Mutations in a minibinder designed against CheD

The target is the probable chemoreceptor glutamine deamidase CheD from Bacillota.

Target sequence: MEKVIGIGEFGISNQVNDTIRTYALASCVAITVYSSKKKVAGMIHVALPMPGEKNLHKLGLAYFATTGIPLLFERLYNIYGCSKDELKIHMYGGADSIRQDDQFRIGMRNVEAARSTLAELNLMIHHAEVGGTCSRTLLMEVATGKVQVTTQPLSI

Starting binder: MDPSEFTKIAIELDFLAQELFALEDDDDDDDFKKVLDKLKKLSKKERRAVRLKWRRNDNDDRDRRR

Predicted structure:
């Protein structure tokens, strides 16, 4: 079964015949997590680095790197029984804006927030494909933990 | 379904995120609400596009079985 996660969502599967997909990461960042020992795969699609006081209630916890990433790992530890030493962690996305006046650099802020949040959880990123001027669509296999990345130019 | 639809949604999301960050120092609650409402509408649009793609794939599988 293909599980599809969207903007501000996360998903986890322990069904070896499943895939997990997310579409079109521009400035958004995805984190993928895999336990080969338990055959558990997780993915989150964050859009913003951290909540402001006014936006948390409206967008939900998984919308932000600083709240969504800890929630993903809490589920992996407490529901799926994973230990942090067995987890392989990848990061994708965080592209530059196509605006000439990219004042806020949202993609870079998302990447930095994700790195910082993982570091606070004592986790290291094992592989990263970030930045640039492309959107990235991911397909993760639960059986293997492999992530296929398909890119499109942001100017179409 | 056009794969570039998701890329267009992703570009719009980046622009809305920049609008949200621009408001922090000069914010009016109404201006924040407008941007947050646009973000929620965009998230719903993306979820609808995913549902339509999933529904089409299911119909194609059933047609092949017949």
């Amino acid at each position: 079964m293909e599980k599809v996660i969207g903007i501000g969502e996360f998903g986890i599967s322990n069904q070896v015949n499943d895939t997990i997909r997310t579409y079109a990461l521009a400035s958004c960042v995805a984190i993928t997590v895999y336990s080969s020992k338990k055959k558990v795969a997780g993915m989150i699609h964050v859009a913003l680095p951290m909540p402001g006081e006014k936006n948390l209630h409206k967008l939900g916890l998984a919308y932000f790197a600083t709240t969504g990433i800890p929630l993903l790992f809490e589920r992996l530890y407490n529901i799926y029984g994973c230990s942090k030493d067995e987890l392989k962690i990848h990061m994708y996305g965080g592209a530059d804006s196509i605006r000439q006046d990219d004042q806020f650099r949202i993609g870079m802020r998302n990447v930095e927030a994700a790195r910082s949040t993982l570091a606070e959880l004592n986790l290291m990123i094992h592989h990263a494909e970030v930045g640039g001027t492309c959107s990235r669509t991911l397909l993760m296999e639960v059986a293997t933990g492999k992530v296929q990345v398909t890119t499109q130019p942001l100017s179409i | 379904m056009d794969p570039s639809e998701f890329t267009k949604i992703a570009i719009e999301l980046d622009f809305l995120a920049q609008e949200l960050f621009a408001l922090e120092d000069d914010d009016d609650d109404d201006d924040f609400k407008k941007v947050l409402d646009k973000l929620k509408k965009l998230s719903k649009k993306e979820r609808r596009a995913v549902r339509l793609k999933w529904r089409r794939n299911d119909n194609d599988d059933r047609d092949r079985r017949r």

All structures and outcomes here come from computational prediction, and none has been confirmed by experiment.

1. The starting binder is the first template, the best design so far, on which mutations are made. In F6V/D27E, F6 of the first helix rests on target Y23, while loop residue D27 grazes target K54. Carrying these mutations, the binder is predicted to attach far less firmly. No reliable placement emerges, so losing the aromatic ring is only a plausible cause.

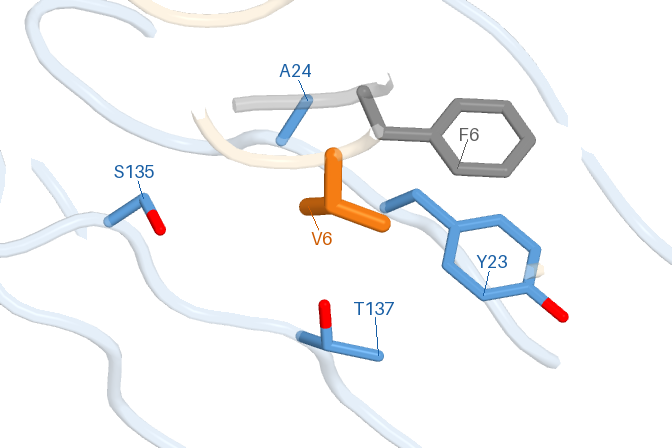
F6V near target Y23 and A24, with the old side chain gray, the new one orange and target residues blue. Throughout, dashed lines are the polar contacts of just the one model drawn; some don't hold up in repeat predictions, and the text doesn't count them.

2. S4E/F6L/A10S/Q18N alters the first helix, where S4 brushes target Q152, F6 meets target Y23, A10 lies against target A24 and A26, and Q18 hydrogen-bonds to target S97 and R99. Once it is made, the modelled interaction is severely undermined. The binder shifts: L6 keeps target Y23, S10 bonds to that residue's backbone, and N18 bonds to target S27. These bonds apparently cannot offset the lost contacts with target S135 and I98.

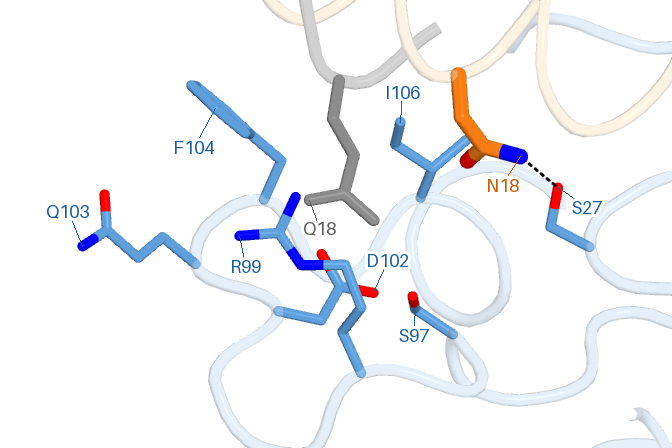
Q18N among target S27, S97, R99 and I106.

3. F6M/T7S/A10W/E46T revisits F6 and A10, and replaces T7, hydrogen-bonded to target S135 and Q152, and E46, bonded to the backbone of target I7. If it is made, the binder is expected to bind much worse. S7 and T46 hold no firm contacts, and W10 lies on target G6 and Y23 in a shifted pose. Tryptophan may be too bulky for alanine's place.

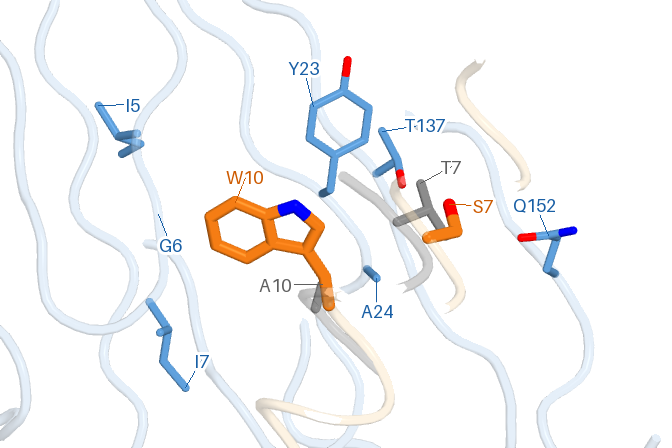
A10W and T7S near target G6, Y23, A24 and Q152.

4. R56Q/D63Y changes two residues in the binder's tail, neither in steady contact with the target. In silico, the variant's affinity improves, and it becomes the template. The new residues make no steady contact either, so the interface does not explain the gain.

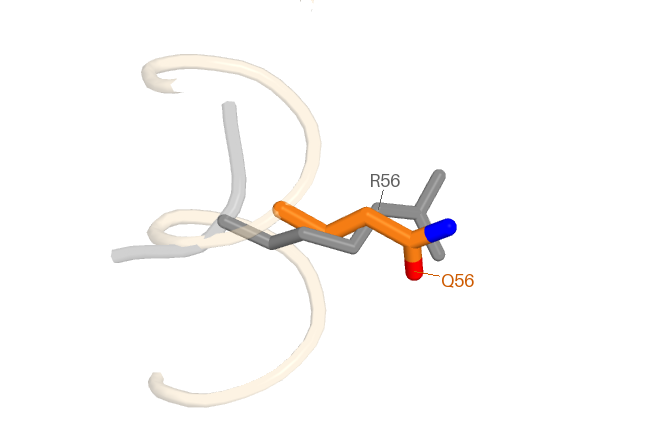
R56Q, with no target residue near enough to draw.

5. In F15V/A22I/F32Y/E46Y, F15 covers target I98, R99 and I156, A22 meets target F104, F32 meets target K54, and E46 lies on target G6 and I7. Carrying these mutations, the binder should attach less firmly, according to the prediction. I22 keeps its partner, and Y32 and Y46 form hydrogen bonds to target N55 and T22, respectively. V15 loses contact, however, and that lost packing may outweigh the additions.

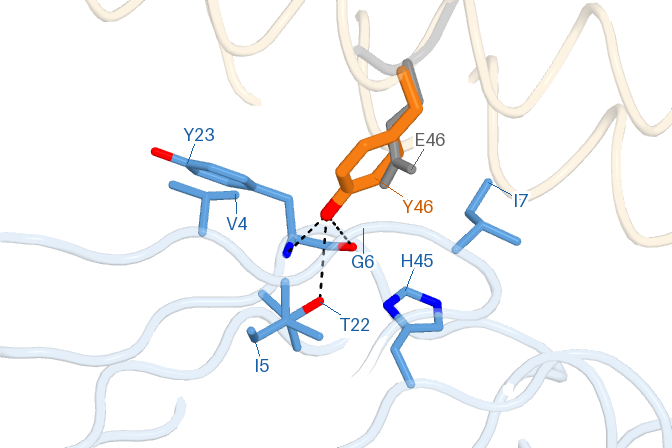
E46Y beside target G6, I7, T22 and Y23.

6. F6W/F21Y enlarges two rings: F6, on target Y23, and F21, nestled among target P49, F104, I106 and R109. With both changes, the predicted interaction is greatly weakened. W6 retains its partner, while Y21 loses target R109. A hydroxyl may suit this largely nonpolar patch poorly, or tryptophan may fit badly at position 6.

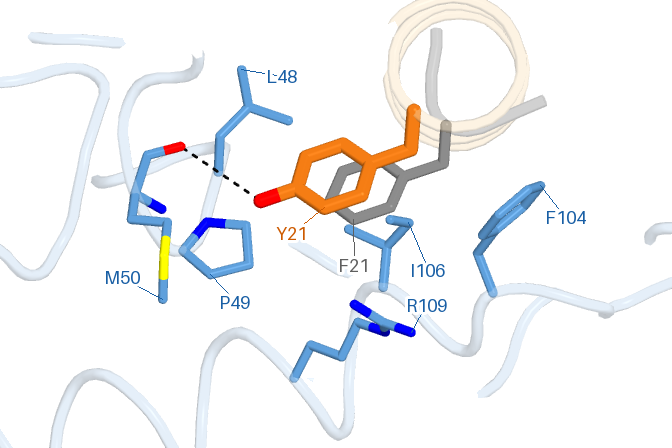
F21Y among target P49, F104, I106 and R109.

7. P3E/F6L/I11L/F15V replaces P3, which skims target Q152, F6 on target Y23, and I11 and F15, which both lie on target I98 and I156. If it is made, the binder is predicted to bind far worse. E3 forms a salt bridge with target R21, but the binder moves, L11 meets only target A24, and V15 has no steady partner. Reduced hydrophobic packing is a likely contributor.

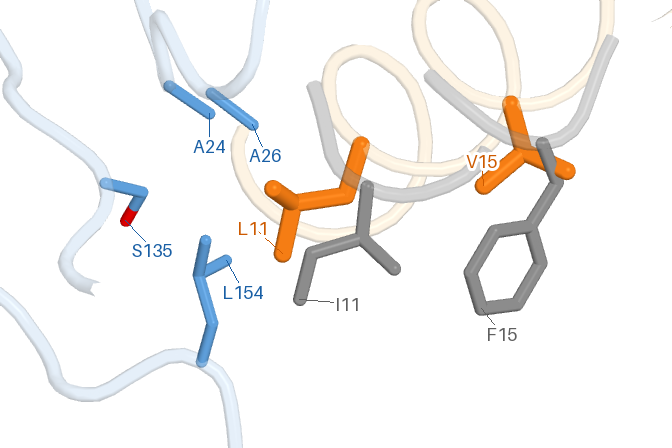
I11L and F15V near target A24, A26 and L154.

8. F6Y/F15M/A17W/E46H changes residues touching target Y23 (F6), I98 and R99 (F15), I106 (A17), and G6 and I7 (E46). The variant's computed affinity declines sharply. Its position on the target is too uncertain to interpret, although crowding by W17 is one possibility.

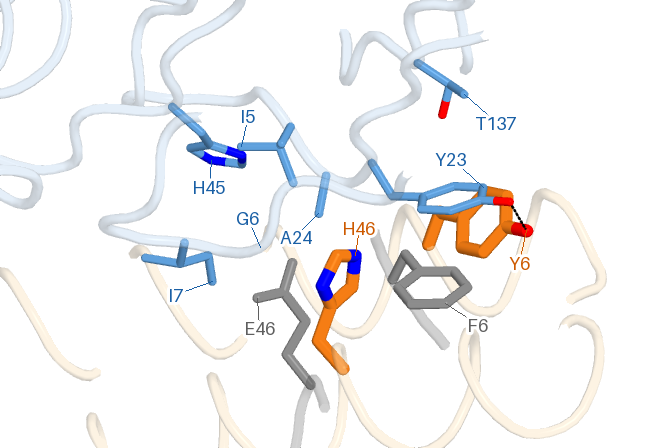
E46H and F6Y near target G6, I7 and Y23.

9. In P3E/T7I/F32Y/W54Y, P3 skims target Q152, T7 hydrogen-bonds to target S135 and Q152, F32 rests on target K54, and W54 has no steady partner. Carrying these mutations, the binder is predicted to attach more firmly, and it becomes the template. In a shifted pose, E3 pairs with target R21, E3 and I7 lie against target Y23, and Y54 hydrogen-bonds to that tyrosine. Y32 bonds to target N55, and D14 to the backbone of target A26. Enclosing target Y23 may be what helps, but no mutation is isolated, and P3E and F32Y also appear in weaker variants.

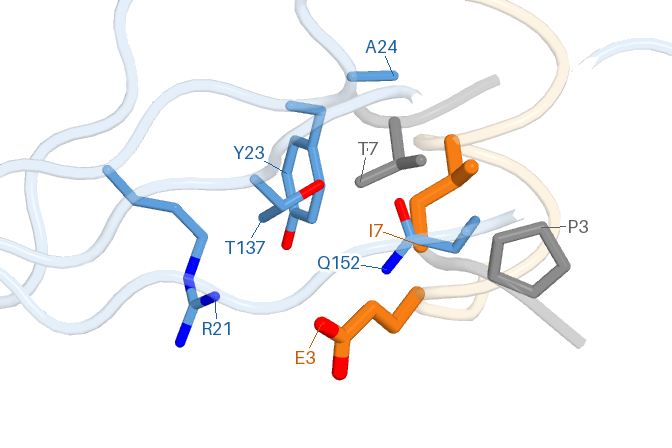
T7I and P3E near target R21, Y23 and Q152.

10. In I7M/I11Y/F15W/R62L, I7 touches target Y23, I11 target A24 and R62 target I5, while F15 now lacks a steady partner. Once these are replaced, the modelled interaction is undermined. M7, Y11 and W15 reach target S135, L154 and R99, respectively, and L62 makes only glancing contacts. The larger helix residues may displace the binder, since D14 loses target A26.

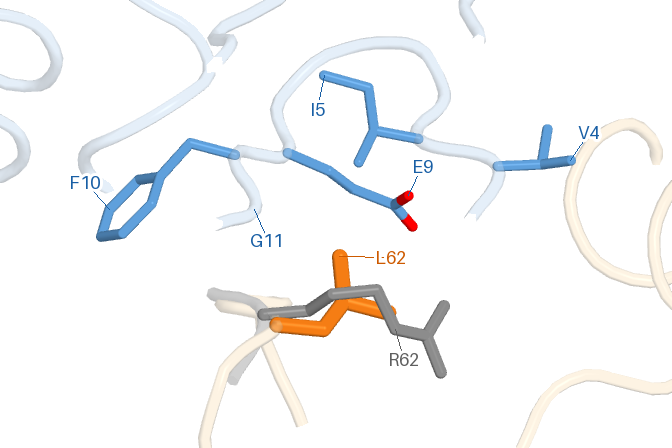
R62L near target I5, E9 and F10.

11. A10I/D14F/R47N/Q56V replaces A10, on target Y23 and A24, and three polar anchors. D14 bonds to the backbone of target A26, S27 and C28, R47 pairs with target E9, and Q56 now bonds to the backbone of target V4. With these mutations, the binder is expected to bind much worse. The pose shifts, I10 meets target A24 and A26, and N47 bonds to target I7 and Y23, while V56 loses contact. F14 rests on target S27, D96 and S97, but its ring cannot replace aspartate's hydrogen bonds, a probable cost.

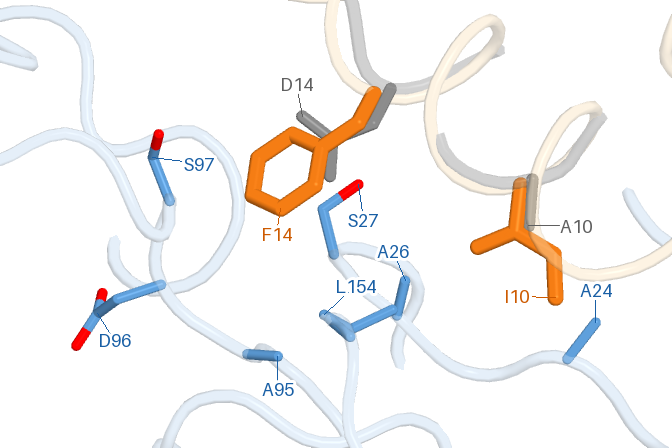
D14F and A10I near target A24, A26, S27 and S97.

12. D14Q/A22I alters the aspartate held by the target's A26–C28 loop and the alanine against target F104. In silico, affinity falls relative to the template. I22 keeps its contact, and Q14 keeps the backbone bonds and adds one to target A24, but loses the bond to the side chain of target S27. The loop may prefer a short, charged group, although A22I could also be responsible.

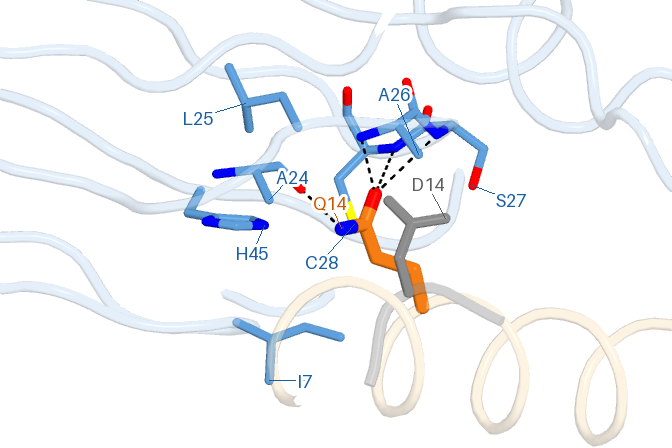
D14Q beside target A24, A26, S27 and C28.

13. E3R/R55E reverses the charges of E3, paired with target R21, and R55, which brushes target M1. Carrying both, the binder is predicted to attach far less firmly. No dependable pose is found, but repulsion between R3 and target R21 would be a reasonable explanation.

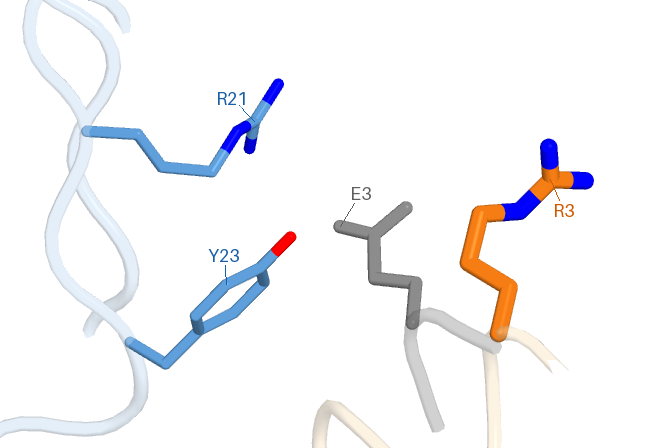
E3R near target R21 and Y23, with the variant laid onto the template's pose.

14. A10K/D14N/E46N/Y54H changes A10 on target Y23 and A24, D14 at the target's A26–C28 loop, E46 loosely beside target I7, and Y54, bonded to target Y23. Once it is made, the computed interaction is weakened. The binder shifts, K10 bonds to target H45 and nearby backbone, and N46 rests on target I7, while N14 and H54 barely reach the target. Lysine's new bonds seem not to repay the loss of two anchors.

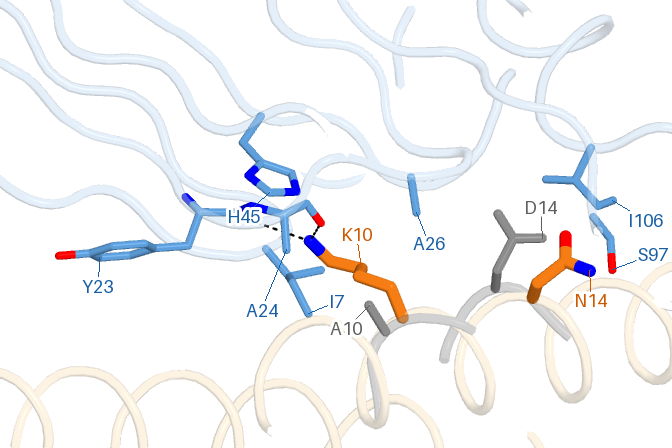
A10K and D14N near target Y23, A24, A26 and H45.

15. In F6L/I11L/L13F/D29E, the original residues meet target Y23, A24, I7 and K54, respectively. If these mutations are made, binding is predicted to be far worse. L6 stays on target Y23, L11 moves to target L154, and F13 adds target A47 and Y63. The shifted binder loses D14's bonds to target A26 and C28, and E29 forms no salt bridge, so the added packing probably comes at the expense of polar contacts.

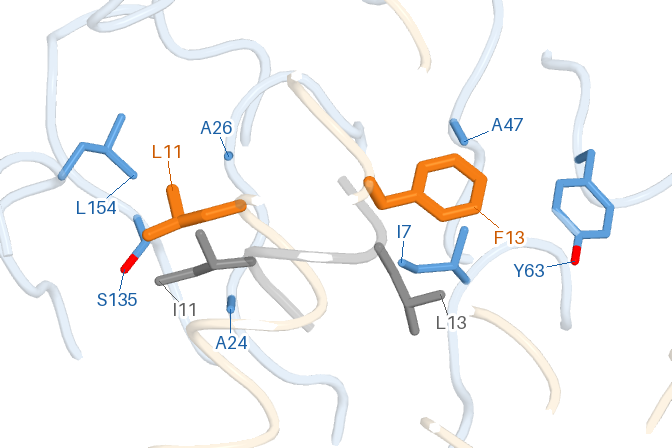
L13F and I11L near target I7, A47, Y63 and L154.

16. I7Y/D29Y replaces I7, on target Y23, and D29, paired with target K54. The variant's predicted affinity is about on par with that of the template, which is retained. Y7 lies on target A24, S135 and Q152 and hydrogen-bonds to target S135, while Y29 rests against target K54. Either both positions tolerate tyrosine or their effects cancel.

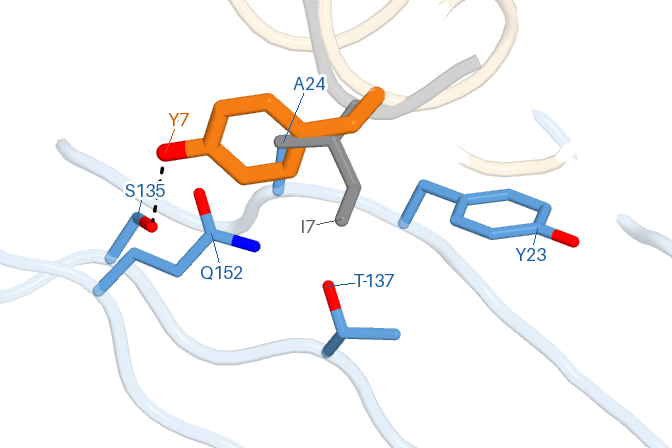
I7Y among target Y23, A24, S135 and Q152.

The best design overall comes from trial 9 and carries P3E/T7I/F32Y/W54Y/R56Q/D63Y. Its interface is predicted with confidence, and its tail now lies along the target, with binder Y63 against target F10, L61 and L71.

Final binder: MDESEFIKIAIELDFLAQELFALEDDDDDDDYKKVLDKLKKLSKKERRAVRLKYRQNDNDDRYRRR

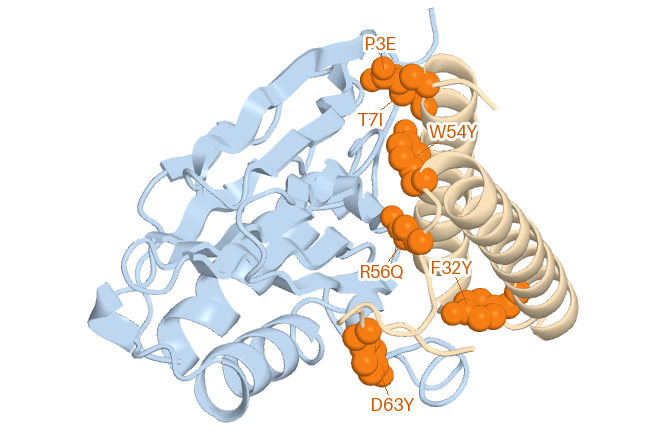
The final complex, with the target pale blue, the binder pale orange and side chains that differ from the start as orange spheres.

The predictions favor a binder that surrounds target Y23 with F6, a small A10, a hydrogen-bonding Y54 and isoleucine at position 7, where tyrosine also appears acceptable. They favor acidic residues at position 3, facing target R21, and at position 14, where aspartate engages the target's A26–C28 loop. F21 supplies a nonpolar ring for the patch around target P49, F104 and I106. Supporting contacts come from Y32 at target N55, R47 at target E9, and Q56 and Y63 in the tail.

The predictions disfavor replacing F6 or D14, enlarging A10, and placing a positive charge at position 3. Every variant altering F6 fares far worse, even when the contact with target Y23 survives. Because each trial combines mutations, these preferences remain inferences, but added contacts repeatedly fail to help when established ones are lost.